Changing a minibinder against a PadR regulator

The target is a bacterial PadR family transcriptional regulator.

Target sequence: MNDKMLKKYLPLSEATFYTLLSLTKPMHGYAIMQFVENLSGGAVKLGAGTLYGILGKLEKEEIIEIYAEVDRKKSYILTENGRYLLEKELARLNRLVSNANSVLAKGVGF

Starting binder: MLTEDELAVLGAYARGGPETRREMKRRHVELTGDTDLDSELLDVILSRMVDDFPDDVREYVEANQ

Predicted structure:
């Protein structure tokens, strides 16, 4: 995946961003919902329909893949492209935060 | 522990009717900005969701058809 292809995906929605974070290790679909809600402190709540819409698109575009299947239930994980995408989005967000802190530090500290 | 309302929503996904599919598309656009959730992909999505149901959820949905 190169910088031209990144423009297709970035910036990520918060829902997609948290979904990718949940898949840095293998995770079952319904567990992802709880993981995202807990990690975001309730700021992001995904229902089954919305989560599986995100998973379906990410799988179709090879950002995630099926890691294993046990008794029909699937676990999912980031592909190499998915890890690269997540790393680049994180770098983008870090630049935004760094720049904001620099500007705001001249007034009232954060 | 899912409520009866939450289980009814999962039942609607298992049935996969036209209104459910329209709502899935609407919410997907709202959450992600992506407009390319087509009918073929929705078939895959719904199948994945149903296959991933926890066993107690599946039993409830099947019993209430």

All structures and binding effects here are computed predictions, and none has been tested experimentally.

Problem. Would D34Y+F53H be considered an affinity-maturing change to the starting binder?

Solution. No, predicted affinity erodes sharply, and no reliable pose emerges. Both positions lie in binder loops: D34 forms a salt bridge with target K57, and F53 rests against target Y30. Tyrosine gives up the charge and histidine offers a smaller, more polar ring, so either could be responsible. The starting binder remains the working design.

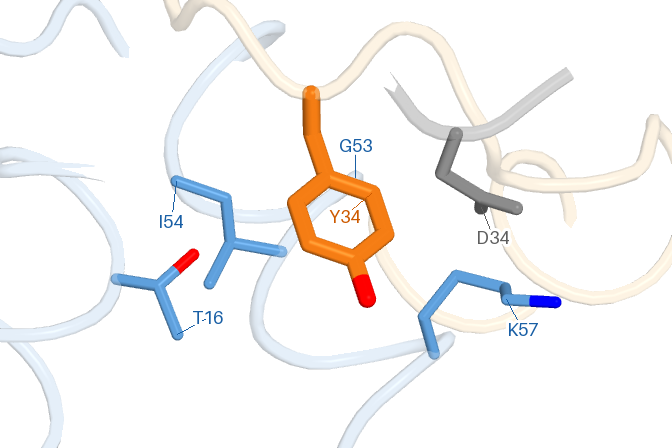
D34Y overlaid on the earlier pose near target G53, I54 and K57, with the old side chain gray, the new one orange and target residues blue. These views use one predicted model apiece and draw its polar contacts as dashes; the discussion ignores those that don't recur across predictions.

Problem. How does L41F compare with the working design?

Solution. It probably underperforms by a wide margin, with no dependable pose. L41, in the binder's third helix, lies against target G56, K57 and K60. A rigid aromatic ring may be too bulky for a spot so close to the target's backbone, so leucine stays.

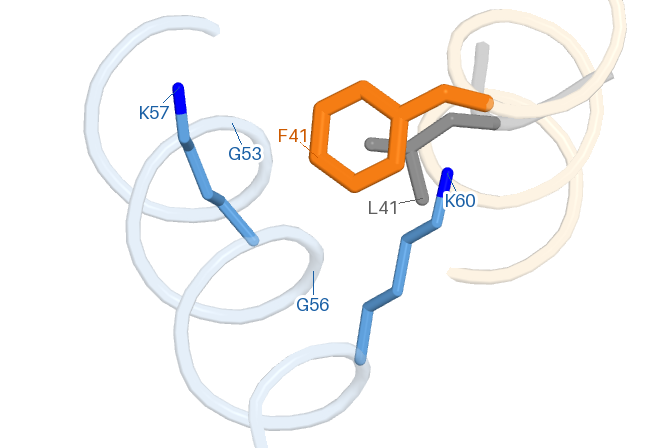
L41F with target G53, G56, K57 and K60.

Problem. Is the effect of D36Q on affinity enhancing, neutral or detrimental?

Solution. Strongly detrimental, the prediction says. Binder loop residue D36 only grazes target K57; glutamine makes no lasting contact, and the binder shifts position. So faint a contact hardly explains the loss, though the negative charge may matter near that lysine. D36 is kept.

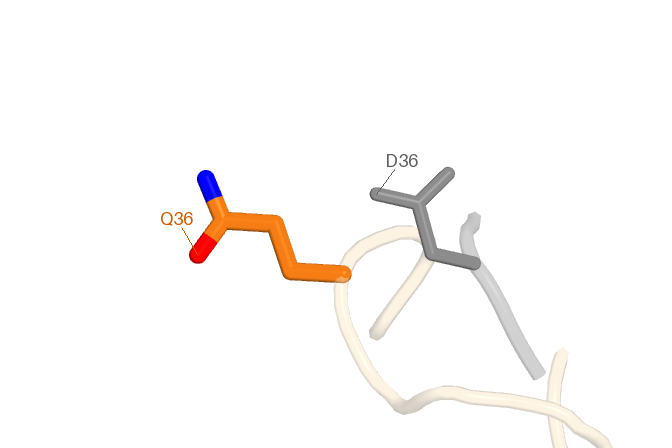
D36Q, with the old binder overlaid on the new pose and no target residue near enough to draw.

Problem. Would passing over V50I+R58E mean missing a better binder?

Solution. Yes, it is predicted to bind better and becomes the working design. Binder position 50, in the third helix, has no stable target contact as valine or isoleucine. R58, in the fourth helix, places a positive charge near target K73, and glutamate removes that pairing without forming a steady contact of its own. Relief of repulsion is plausible, but neither change is tested alone.

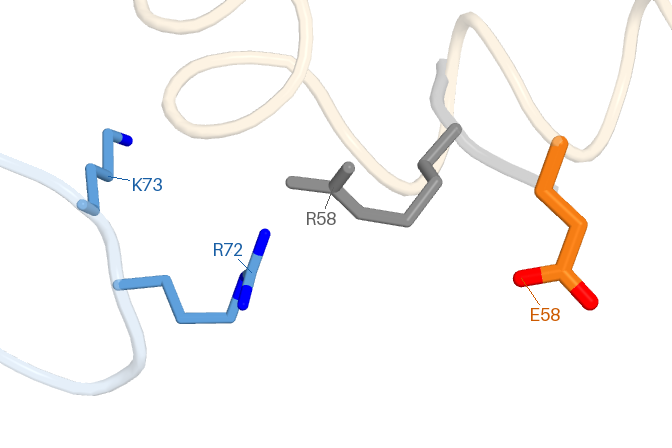
R58E with target R72 and K73.

Problem. Does D38E mature the binder's affinity?

Solution. No, computed affinity falls steeply. This binder loop position makes a salt bridge with target K60 as either aspartate or glutamate, so the contacts do not account for the result. The shorter aspartate is retained.

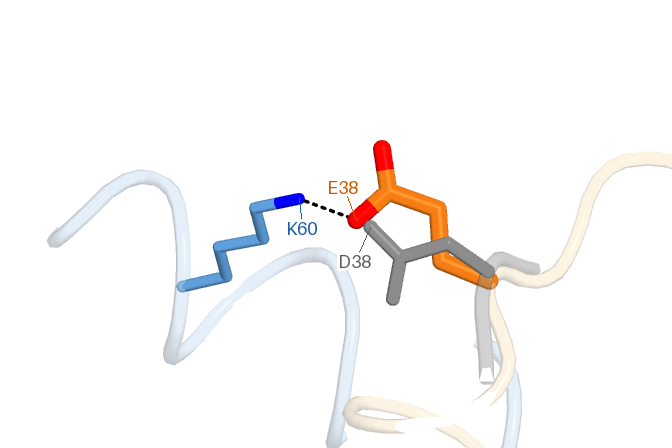
D38E with target K60.

Problem. Evaluate D52S against the working design.

Solution. It is expected to fall far short. Binder D52, in the third helix, sits against target Y52 and hydrogen bonds to Y52, Y76 and the backbone of K74. Serine keeps only the bond to Y52. Meanwhile binder D51 loses its salt bridge to target K74, and binder F53 leaves target Y30 and Y52 for A48. The carboxylate appears to anchor this whole region in a way one short hydroxyl cannot, and it stays.

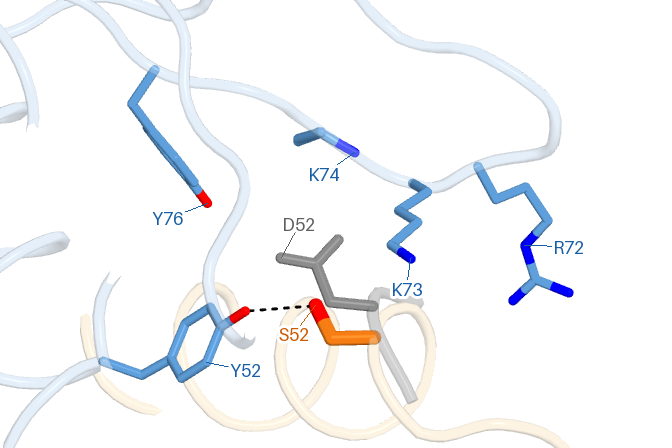
D52S with target Y52, K74 and Y76.

Problem. Classify R48F+M49L as enhancing, neutral or detrimental.

Solution. Highly detrimental to predicted affinity, leaving no trustworthy pose. In the binder's third helix, R48 lies along target Y52 and K74 and pairs with E59, while M49 covers target A48, G49 and Y52. Phenylalanine removes the repulsion from K74 but also the salt bridge, and leucine is shorter than methionine and branched. Their effects cannot be separated, and neither is adopted.

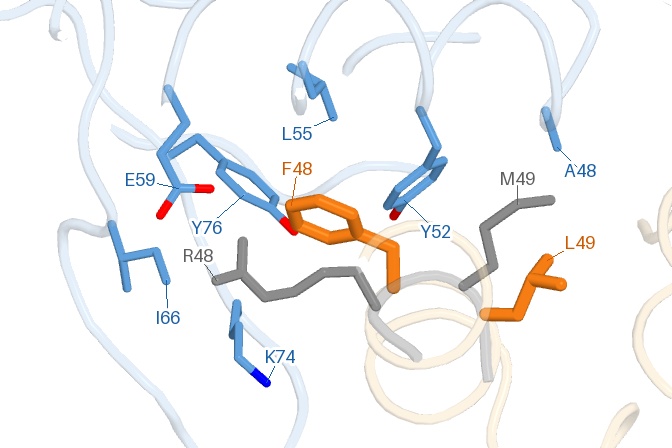
R48F+M49L overlaid on the earlier pose near target A48, Y52, E59 and K74.

Problem. If E6R were set aside, would a better binder be lost?

Solution. No, modeled binding declines greatly. E6, in the binder's first helix, hydrogen bonds to the backbone of target G49, whereas arginine merely brushes that residue. Glutamate can accept a bond from a backbone NH and arginine's side chain cannot, which may explain the difference. E6 remains.

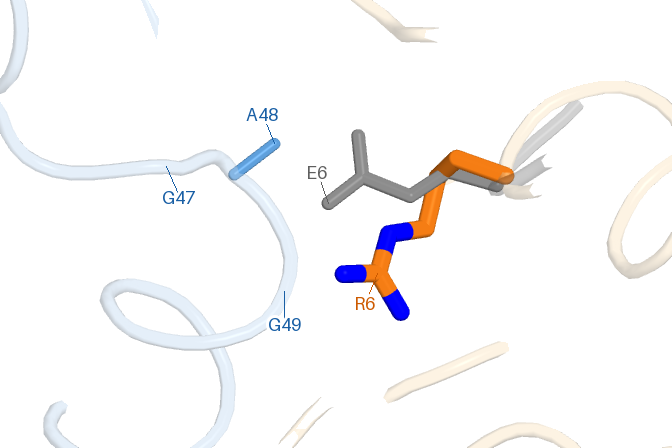
E6R with target G47, A48 and G49.

Problem. Would D51E+F53N count as affinity-maturing?

Solution. No, predicted affinity drops heavily and the pose becomes uncertain. Binder D51, in the third helix, forms salt bridges with target R72 and K74, and binder F53 now contacts both target Y30 and Y52. Glutamate keeps the charge but moves it outward, while asparagine gives up the aromatic surface. Either might do the damage, and the working design stands.

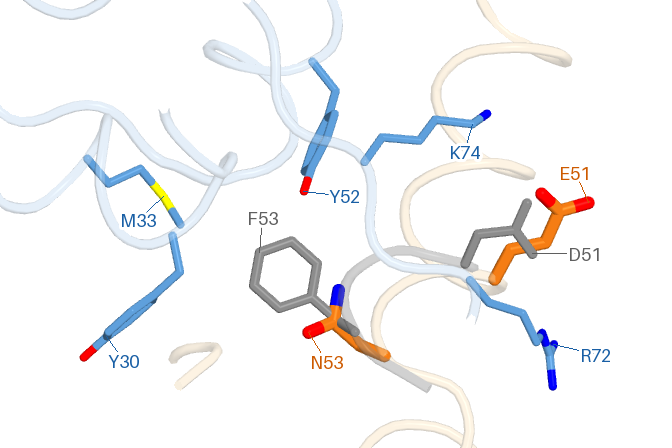
D51E+F53N with target Y30, Y52, R72 and K74.

Problem. How does E6M+M49I fare against the working design?

Solution. It probably does much worse, as no convincing pose is found. Methionine at binder position 6 cannot reproduce glutamate's hydrogen bond to target G49. Isoleucine at binder position 49 branches near the backbone and may not reach across target A48, G49 and Y52. The pair does not reveal which matters more, and both are discarded.

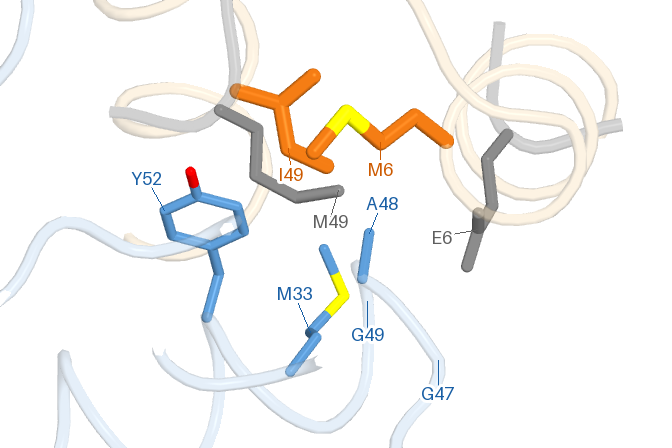
E6M+M49I with target A48, G49 and Y52.

Problem. Does F53Y enhance affinity, leave it level or harm it?

Solution. It is predicted to harm it severely, and the binder has no reliable placement. The change adds only a hydroxyl to the ring that meets target Y30 and Y52. The site may lack room or a partner for a polar group, which would also fit the designs containing F53H and F53N. Phenylalanine stays.

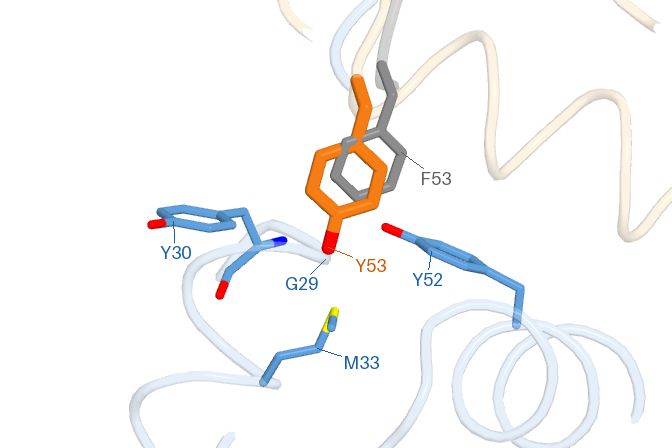
F53Y with target Y30, M33 and Y52.

Problem. Would leaving out M49A mean overlooking a better binder?

Solution. No, binding is expected to weaken greatly, and no clear pose results. Alanine removes most of the binder side chain that covers target A48, G49 and Y52. This single change suggests that methionine's long, nonpolar reach matters in its own right, so M49 is kept.

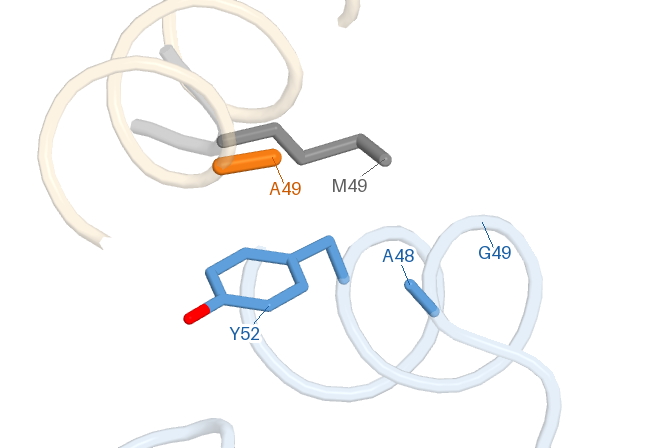
M49A overlaid on the earlier pose near target A48, G49 and Y52.

Problem. Is E6M+D36Q an affinity-maturing combination?

Solution. No, computed affinity erodes badly. Binder M6 only skims target G49 where glutamate made a hydrogen bond, Q36 loses the faint contact with target K57, and binder H28 comes away from G49. D36Q already fared poorly alone, so the loss cannot be pinned on E6M. Neither is carried forward.

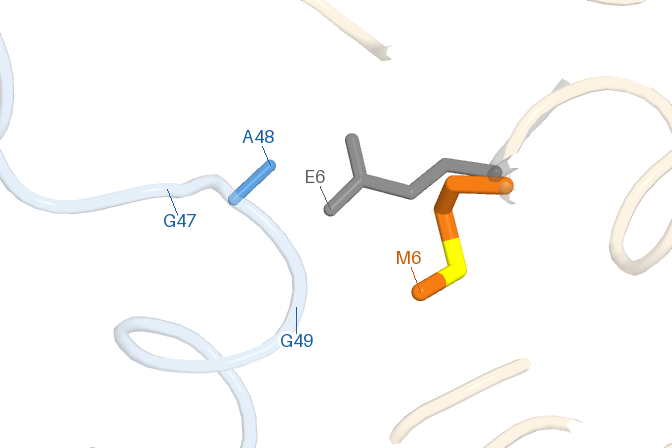
E6M with target G47, A48 and G49.

Problem. Evaluate how H28F affects the binder relative to the working design.

Solution. It probably outperforms it, and becomes the new working design. Both rings at this position in the binder's second helix rest on target G49, and with phenylalanine, binder I45 also gains contact with target G56. Glycine leaves the backbone exposed, and a larger, less polar ring may cover it better and seat the neighboring helix more snugly.

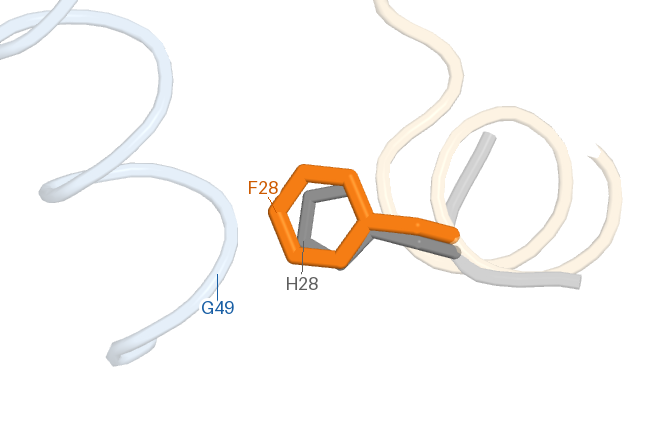
H28F with target G49.

Problem. Is M49N enhancing, neutral or detrimental?

Solution. Very detrimental to predicted affinity, with no credible pose. Asparagine puts a short, polar amide where binder M49 spans target A48, G49 and Y52. Together with the alanine, leucine and isoleucine designs, this suggests a need for a long, flexible, nonpolar side chain. Methionine remains.

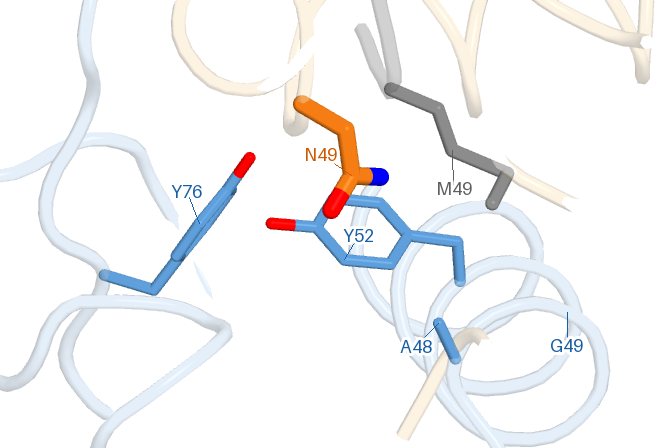
M49N overlaid on the earlier pose near target A48, G49 and Y52.

Problem. Would dropping F28A mean missing a better binder?

Solution. No, predicted binding declines. Alanine loses the ring's contact with target G49, binder T32 also leaves G49, and binder I45 parts from target G56. The ring therefore seems to support nearby packing as well as its own, and F28 stays.

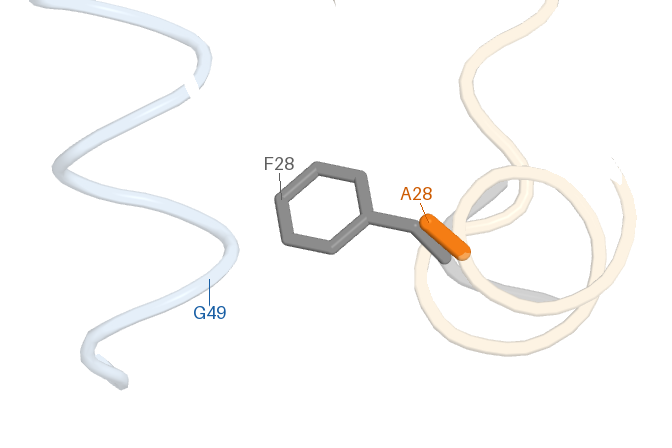
F28A with target G49.

The best design overall carries H28F+V50I+R58E. It is predicted to bind far better than the start, with a confidently modeled interface.

Final binder: MLTEDELAVLGAYARGGPETRREMKRRFVELTGDTDLDSELLDVILSRMIDDFPDDVEEYVEANQ

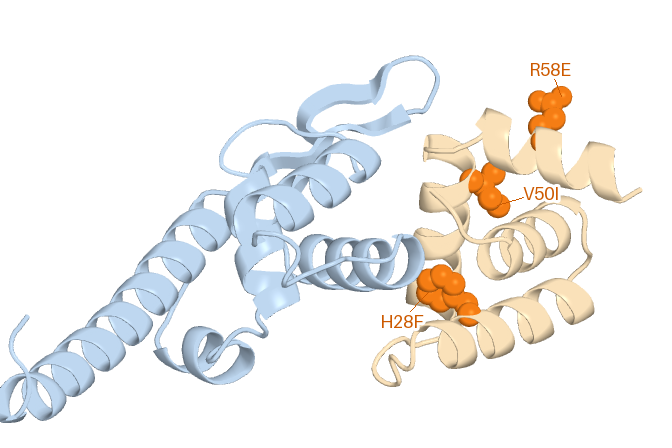
The final complex, with the target pale blue, the binder pale orange and side chains that differ from the start as orange spheres.

The predictions favor a binder that lays closely fitting nonpolar side chains over the target's glycine-rich helical surface. Binder L41 and I45 cover the stretch from target Y52 to K60, M49 spans target A48, G49 and Y52, and F53 meets target Y30 and Y52. Over target G49, binder position 28 does better with phenylalanine than with histidine or alanine.

Around that patch, the predictions favor acidic side chains. Binder D52 bonds to target Y52, Y76 and the K74 backbone, and binder E6 to the G49 backbone. Binder D34, D38 and D51 pair with target K57, K60 and R72/K74 respectively, while binder R48 supplies a positive partner for target E59. The roles of D34, R48 and D51 rest on modeled contacts and paired changes only.

The predictions argue against an aromatic ring at binder position 41, short side chains at 49, polar groups at 53, and removing the acids at 6, 36 or 52. A positive charge near target K73 may also be best avoided. Even conservative changes such as D38E and F53Y carry large predicted costs, so exact size and shape appear to matter as much as chemical class.